How does a small helical protein grip a surface where greasy side chains sit among charges and exposed backbone? That is the problem at this site on a bacterial class II aldolase/adducin N-terminal domain-containing protein. Covering nonpolar surface pays, but burying a polar group without a partner has a cost.

The target sequence: MNTQYNQEREDLAAAFRWTARLNMHEAVANHFSLAVNESGSKFLLNPIGMHFSEICASDLILIDANDTETMLQHNAPDPTAWAIHSALHRNNPQARCILHVHPKYATILSSLDDKEMKPIDQNTMRFYERVSIDRDFSGMGLGKEAERLSTLLGNNPVLLMGNHGVLTAAKTVASAFDELYYFERSCQTLIGAYQTGKKLHVVSHKVAKKTAQQWIDYDASEMHFEALKRILDKEEPDYKN

The starting design, a 77-residue minibinder: RREEYKEVLDRVIAVLRWLIEDDLPDPDAKRRMHDELDALEREFDASGDDPEALRAALRSAVEVMLAVLARIREEMR

The two are predicted to dock like this:
Amino acid sequence: MNTQYNQEREDLAAAFRWTARLNMHEAVANHFSLAVNESGSKFLLNPIGMHFSEICASDLILIDANDTETMLQHNAPDPTAWAIHSALHRNNPQARCILHVHPKYATILSSLDDKEMKPIDQNTMRFYERVSIDRDFSGMGLGKEAERLSTLLGNNPVLLMGNHGVLTAAKTVASAFDELYYFERSCQTLIGAYQTGKKLHVVSHKVAKKTAQQWIDYDASEMHFEALKRILDKEEPDYKN
Amino acid sequence: RREEYKEVLDRVIAVLRWLIEDDLPDPDAKRRMHDELDALEREFDASGDDPEALRAALRSAVEVMLAVLARIREEMR
């Protein structure tokens, strides 16, 4: 009774825990949300000030974007997270799960003049023509910034937020986490390749486009996320609390 | 308890001051909104430990935030 949306809460809590295990979070600054109604006006969000490694299913706050009551409690969400996620879910109802973090390599790529994910290996090709890029950082993403970013995301699974970090969006937590996992690894590969000072071998448009489609057609995100949850069931079973 | 509500209020007001400065175009509207926020802070300070008064001040600040966000959306059309 007291824990509505139990499966959604457990899935999001698992994503918080694995993001911390993989060092993709930053302090207590990042935020994840999951819409729980058709319009996206109701969503789960992490409370302010909790480290991703300590979040449990019961800690998540149910937000109603049309109701002020969530902000009247002690553990009220960060108002900036509320503003941004409200805009994202309102403008992109297909993007049910929104994950935002400042992982090292995506943040480095976001800081380069050339922010493009280059198709240089199987993982980087997953994102070929599937990354929205913000080139107009103008502050911490409030009012107009939140609306602009929510529009820029469009239908892509990744928004690379210039000079800032990354946001992934999908219909499920498993899918959004899989985009985050592979995007950060792709950034690591690309940055590592740039660090050699050697020329990149960039594959043809046809090969990159085909490979991106094969990732879409052979989606293993649910299988991966279920394995991650089984690990937590053994090692951190309190995530479901 | 009062301290926890003050922390929430301070965060909401900080966000509002950012929104006002960055995203509202009219200097007179900015001044009036900042004056309104100053008044909400004084109201909160004057409420002592009365939980109904503390929550009312916080609700007012959140409602102002919602109104400012709605105005920004309208102006971006």
């Amino acid at each position: 009774m007291n824990t509505q949306y139990n499966q959604e809460r457990e899935d999001l809590a698992a994503a918080f825990r694995w993001t911390a295990r993989l060092n993709m979070h930053e302090a207590v600054a990042n935020h994840f949300s999951l819409a729980v109604n058709e319009s996206g006006s109701k969503f789960l969000l992490n409370p302010i000030g909790m480290h991703f490694s300590e979040i449990c299913a019961s800690d998540l706050i149910l937000i109603d974007a049309n109701d002020t009551e969530t902000m009247l409690q002690h553990n009220a969400p960060d108002p900036t997270a509320w503003a941004i996620h409200s805009a994202l879910h309102r403008n992109n109802p297909q993007a049910r799960c929104i994950l935002h973090v400042h992982p090292k390599y995506a943040t480095i790529l976001s800081s380069l003049d050339d922010k493009e994910m280059k198709p240089i290996d199987q993982n980087t090709m997953r994102f070929y023509e599937r990354v929205s890029i913000d080139r107009d950082f103008s502050g911490m993403g409030l009012g107009k910034e939140a609306e602009r970013l929510s529009t820029l995301l469009g239908n892509n699974p990744v928004l690379l937020m210039g000079n800032h970090g990354v946001l992934t969006a999908a219909k499920t937590v498993a899918s959004a986490f899989d985009e985050l996992y592979y995007f950060e690894r792709s950034c690591q590969t690309l940055i590592g390749a740039y660090q050699t000072g050697k020329k990149l071998h960039v594959v043809s448009h046809k090969v990159a486009k085909k490979t991106a489609q094969q990732w879409i057609d052979y989606d293993a995100s649910e299988m991966h996320f279920e394995a991650l949850k089984r690990i937590l069931d053994k090692e951190e079973p309190d995530y479901k609390n | 308890r009062r301290e926890e509500y003050k922390e929430v209020l301070d965060r909401v007001i900080a966000v509002l001051r950012w929104l006002i400065e960055d995203d509202l175009p009219d200097p007179d509207a900015k001044r009036r909104m900042h004056d309104e926020l100053d008044a909400l802070e004084r109201e909160f300070d004057a409420s002592g430990d009365d939980p109904e008064a503390l929550r009312a001040a916080l609700r007012s600040a959140v409602e102002v935030m919602l109104a400012v966000l709605a105005r920004i959306r309208e102006e971006m059309r």

The binder meets the target with helices 1 and 3. All structures and effects on binding here come from computed models of the complex, not from measurements. Each variant is compared with the reference, the best design so far.

Problem: What does L to F at position 66, in binder helix 3, do?

Solution: The replacement is predicted to be beneficial. Leucine touches only target W82, whereas phenylalanine also reaches target N66, D67 and T68. The broader ring probably bridges the space between the tryptophan and that stretch of chain. This variant becomes the reference.

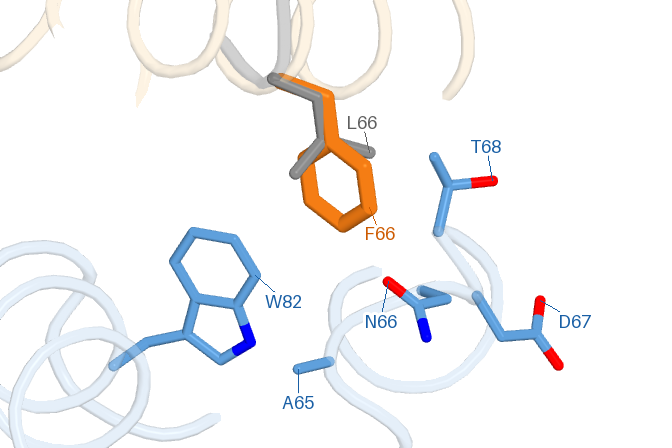
L to F at position 66 near target A65, N66, D67, T68 and W82, with the old side chain gray, the new one orange and target residues blue. Throughout, dashed lines are the polar contacts of just the one model drawn; a bond that most other predictions lack is treated as absent in the text.

Problem: How does M to F at position 33, in helix 2, fare?

Solution: Predicted binding is weaker, so the reference stands. Neither side chain has a lasting contact with the target. Binder V15 and D23 even gain contacts, leaving the loss unexplained.

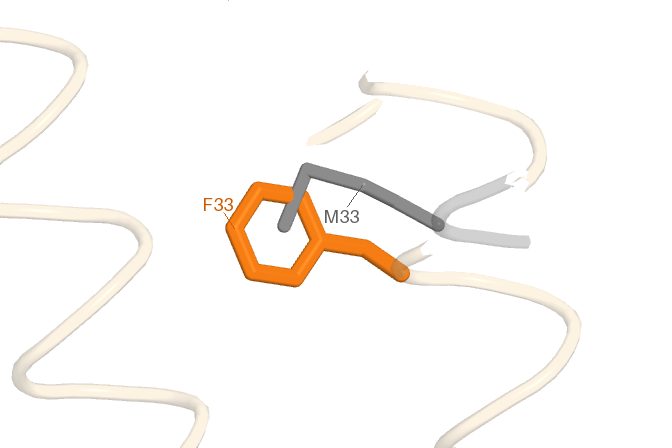
M to F at position 33, with no target residue near enough to draw.

Problem: What about V to T at position 8, L to M at 19, A to S at 39 and R to Q at 55?

Solution: The modelled interaction gets stronger, and all four replacements carry forward. In helix 1, M19 adds target G143 to the existing L142 contact, while T8 leaves target H74, which now hydrogen-bonds to binder E4. S39 lies off the interface. In helix 3, Q55 stays against target L72 but gives up arginine's hydrogen bond there and its salt bridge to target E69. No single replacement can take the credit.

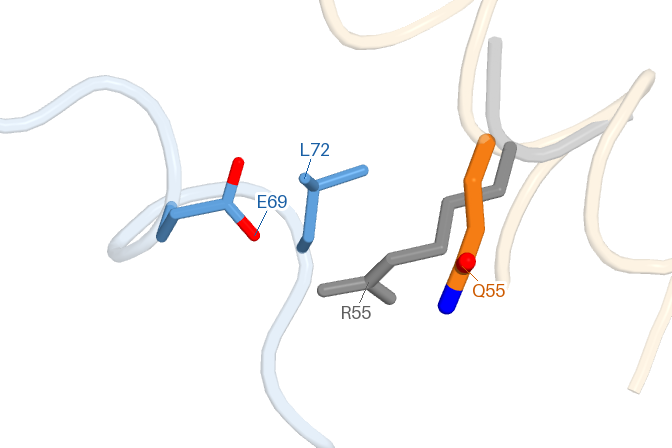
R to Q at position 55, beside target E69 and L72.

Problem: What follows from V to F at position 12, L to I at 58, L to F at 69 and M to S at 76?

Solution: This variant is predicted to bind far worse and is dropped. F12 gains target L72, I58 keeps it, and F69 gains target A83. However, the short S76 loses methionine's contacts with target K144 and E147, and binder R11 leaves target P79. Those losses, or crowding by the rings, may be responsible.

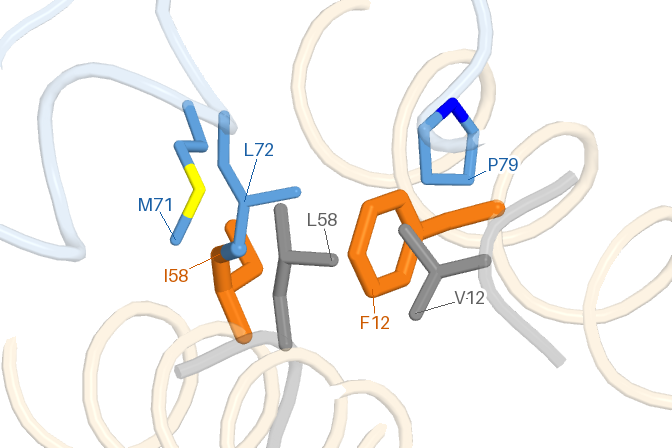
V to F at position 12 and L to I at 58, near target M71, L72 and P79.

Problem: What happens with F to Y at position 66 and L to D at 69?

Solution: The pair is expected to enhance affinity and joins the reference. Y66 retains most of the ring's packing and adds hydrogen bonds to target W82 and the backbone of target D64 and D67. Tyrosine's hydroxyl plausibly suits this polar rim. Binder D69 rests against W82 as leucine does, and its contribution cannot be separated.

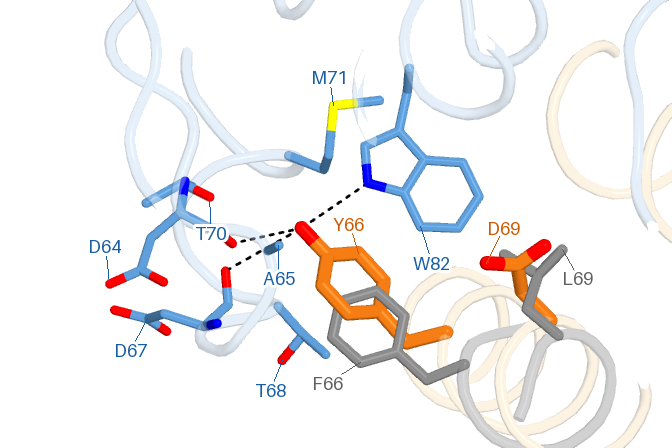
F to Y at position 66 and L to D at 69, with target residues including D64, D67 and W82.

Problem: Does L to V at position 58, in helix 3, matter?

Solution: The replacement is predicted to be neutral. The shorter valine only grazes target L72, which suggests that leucine's closer contact adds little. The reference keeps L58.

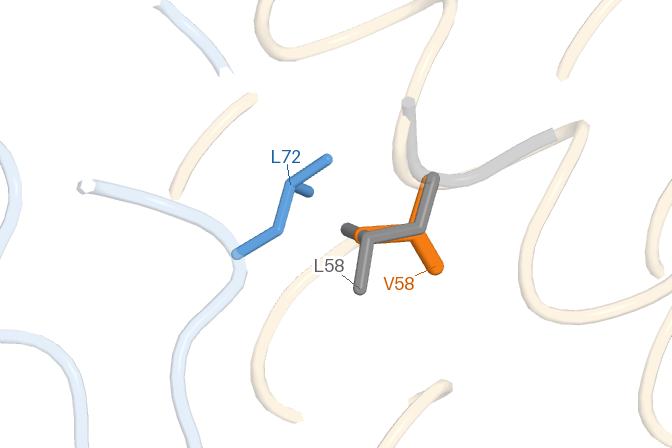
L to V at position 58, next to target L72.

Problem: How about L to Q at position 54 with V to A at 62, both in helix 3?

Solution: Predicted binding is much weaker, and neither is kept. Position 54 has no stable target contact either way. A62 keeps target T68 but trades target L72 for M71, while binder Y66 loses its hydrogen bond to target D64 and some packing. Valine may help seat the tyrosine, though Q54 could also disturb the binder's fold.

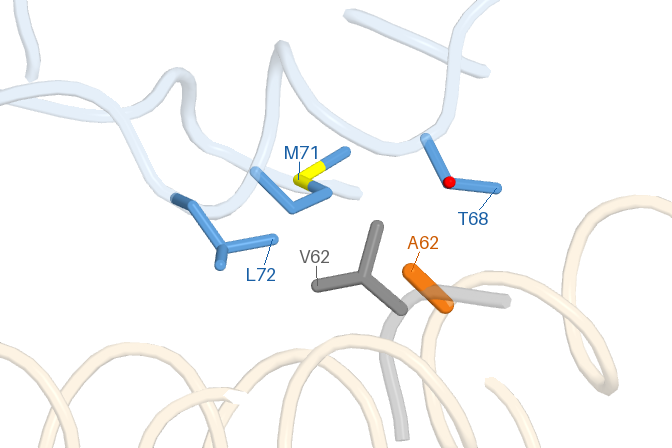
V to A at position 62, among target T68, M71 and L72.

Problem: What is the effect of M to R at position 65 and Y to I at 66?

Solution: The pair is predicted to be strongly deleterious, leaving the reference unchanged. I66 touches only target N66, forfeiting tyrosine's hydrogen bonds and broad packing, a likely cause. R65 keeps target W82 and adds A83, but its charge may be costly there.

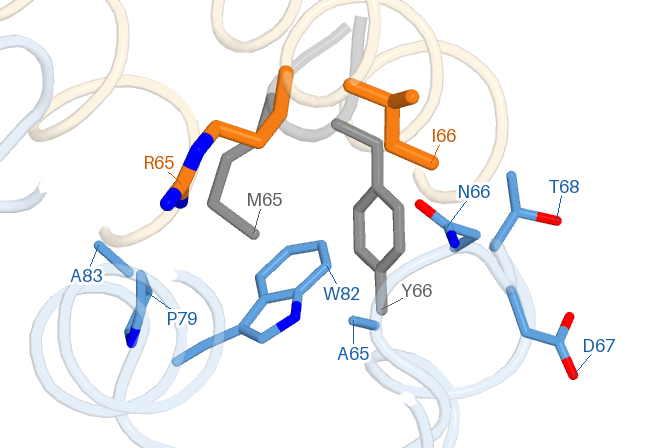
Y to I at position 66 and M to R at 65, near target N66, W82 and A83.

Problem: What comes of E to V at position 4, L to P at 58, R to Y at 59 and D to L at 69?

Solution: The variant is expected to reduce affinity sharply and is discarded. It cannot be placed reliably on the target, so its contacts are unknown. Proline may disrupt helix 3, and tyrosine cannot reproduce the salt bridge from binder R59 to target E69.

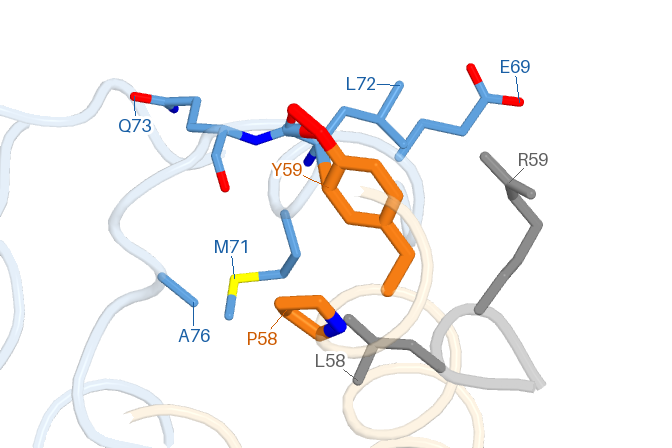
R to Y at position 59 and L to P at 58, with target E69, M71 and L72.

Problem: Where do V to Y at position 12 and L to A at 58 lead?

Solution: The modelled interaction gets weaker, so the reference holds. Valine only brushes target P79, whereas Y12 lies against target P79 and W82 and hydrogen-bonds to the P77 backbone. But the binder shifts, A58 hardly reaches target L72, and binder R59 loses its salt bridge. The new contacts seem to come at the expense of existing ones.

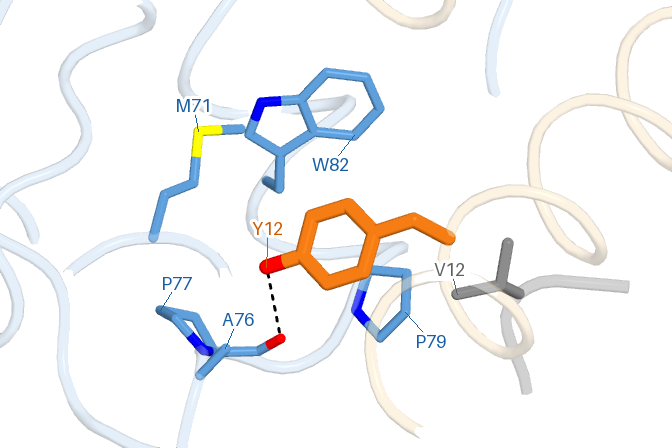
V to Y at position 12, near target P77, P79 and W82.

Problem: What do M to V at position 19 and R to Y at 73 bring?

Solution: This variant is predicted to bind worse and is set aside. Y73, in helix 3, still touches target R90 and E147 and removes a positive charge close to R90. V19 keeps target L142 and adds G143. Binder D69 gains a salt bridge to R90 but approaches the like-charged E147. These mixed changes offer no clear explanation.

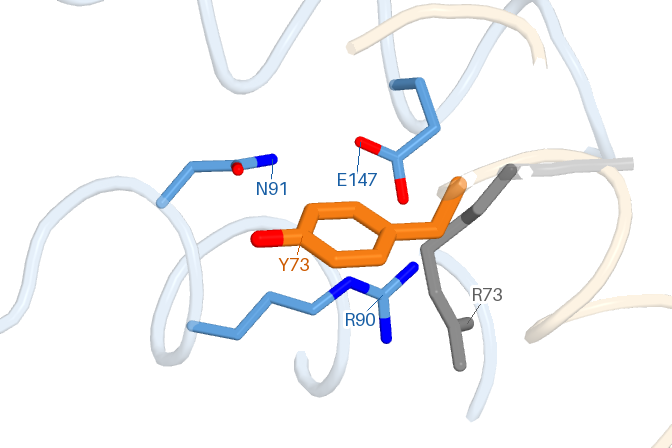
R to Y at position 73, beside target R90, N91 and E147.

Problem: How does the binder respond to V to A at position 12, V to S at 15, R to V at 59 and M to E at 76?

Solution: Predicted binding is far weaker, and nothing carries forward. No dependable bound arrangement emerges. Judging from the reference, the replacements shrink the nonpolar surface facing target P79 and L142, remove the salt bridge to target E69, and may set an acid beside target E147.

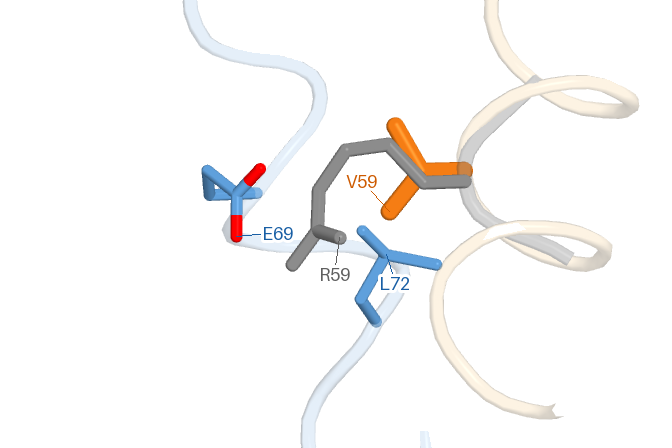
R to V at position 59 near target E69 and L72, with the variant overlaid on the reference's pose.

Problem: What does E to A at position 63, in helix 3, change?

Solution: The modelled interaction stays about the same. Alanine has only a faint contact with target T68, so glutamate's fuller one appears dispensable. The reference retains E63.

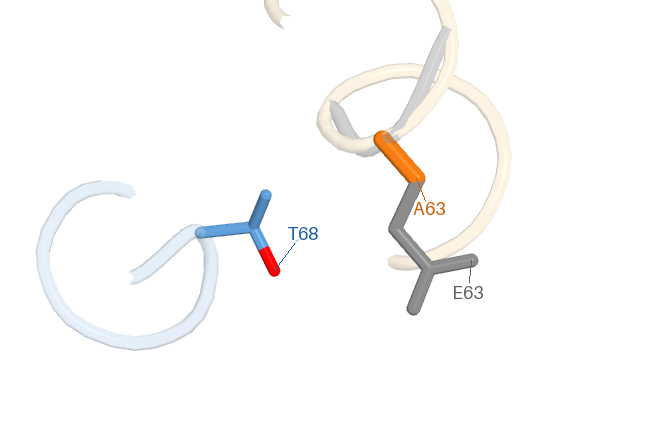
E to A at position 63, next to target T68.

Problem: What about V to F at position 15 with D to V at 69?

Solution: The pair is predicted to be deleterious and is not adopted. F15 adds target T80 and A83 to valine's contacts, but binder W18 and M19 both lose target L142. The ring may wedge its helix 1 neighbours away. V69, like aspartate, touches target W82.

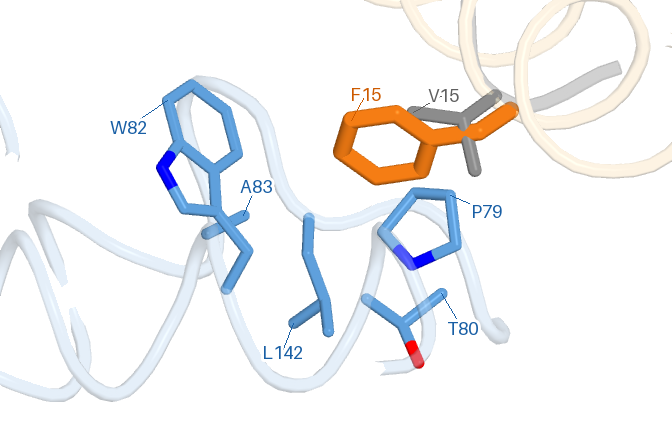
V to F at position 15, among target P79, T80, W82, A83 and L142.

Problem: What results from E to H at position 4, V to M at 12, D to Y at 23 and I to Y at 72?

Solution: The modelled interaction gets much weaker, and the reference stays. H4 and M12 sit more closely against target H74 and P79, respectively. Y23 moves a backbone hydrogen bond from target K144 to G143, and Y72 exchanges target G143 for E147. Meanwhile binder R11 loses P79 and V15 loses target L142, perhaps because the added bulk alters the fit.

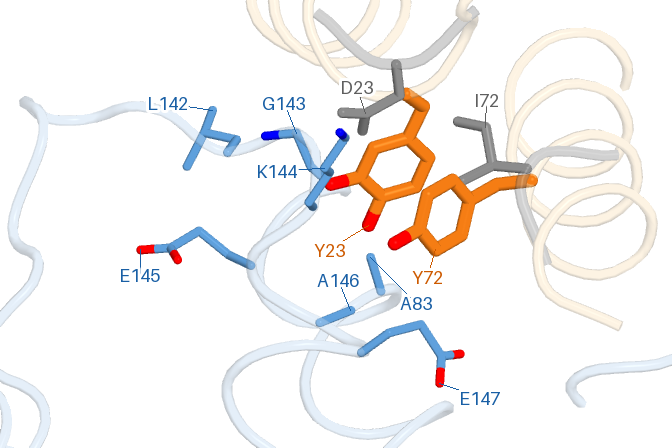
D to Y at position 23 and I to Y at 72, around target G143, K144 and E147.

Problem: How do R to D at position 11 and V to W at 15 fare?

Solution: They are expected to reduce affinity greatly and are not kept. D11 retains target P79 but lacks arginine's reach to target I48. W15 swaps target L142 for A83, and binder W18 loses target M140. Either replacement could be unseating helix 1.

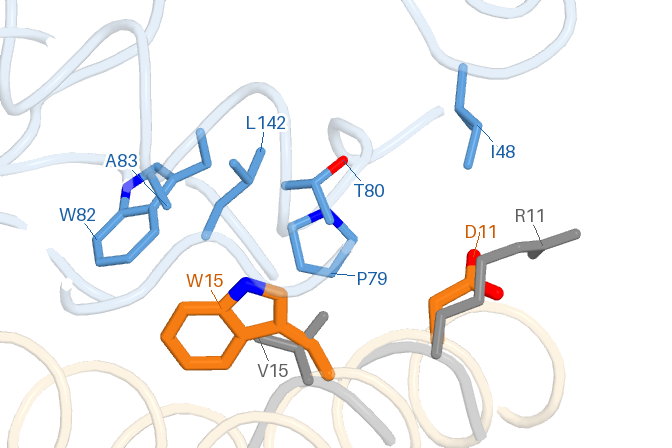
V to W at position 15 and R to D at 11, near target I48, P79, A83 and L142.

The best design overall is the fifth variant, predicted to bind far better than the start. It carries V to T at position 8, L to M at 19, A to S at 39, R to Q at 55, L to Y at 66 and L to D at 69.

Its sequence: RREEYKETLDRVIAVLRWMIEDDLPDPDAKRRMHDELDSLEREFDASGDDPEALQAALRSAVEVMYAVDARIREEMR

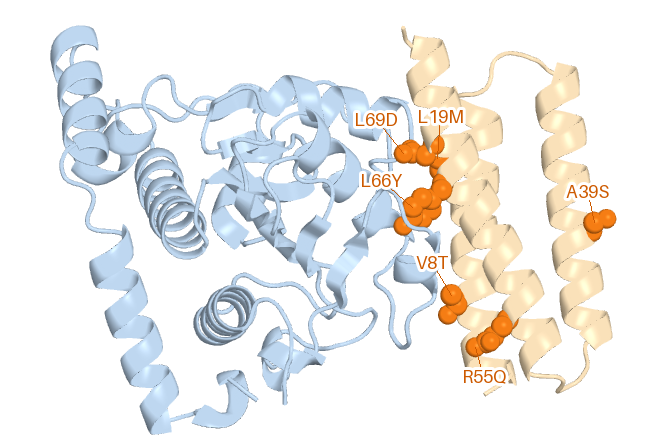
The final complex, with the target pale blue, the binder pale orange and side chains that differ from the start as orange spheres.

For this target, the predictions favor an aromatic ring at binder position 66, between target W82 and the stretch from D64 to T68. Phenylalanine helps by itself, and tyrosine, introduced alongside binder D69, adds hydrogen bonds. The best design surrounds it with nonpolar V62, M65, I72 and M76, while R59 pairs with target E69 and R73 lies against target R90 and E147. Positions 58 and 63 tolerate valine and alanine, respectively.

On helix 1, the favored pattern is a long R11 reaching target I48, a compact V15 against target P79, hydrophobic W18 and M19 over target L142, and D23 hydrogen-bonding to the target K144 backbone. The predictions disfavor phenylalanine at 33, bulky side chains at 12 or 15, proline in helix 3, and loss of the ring at 66 or the nonpolar bulk at 62 and 76. Except for position 33, these warnings come from combined replacements, so the role of each remains an inference.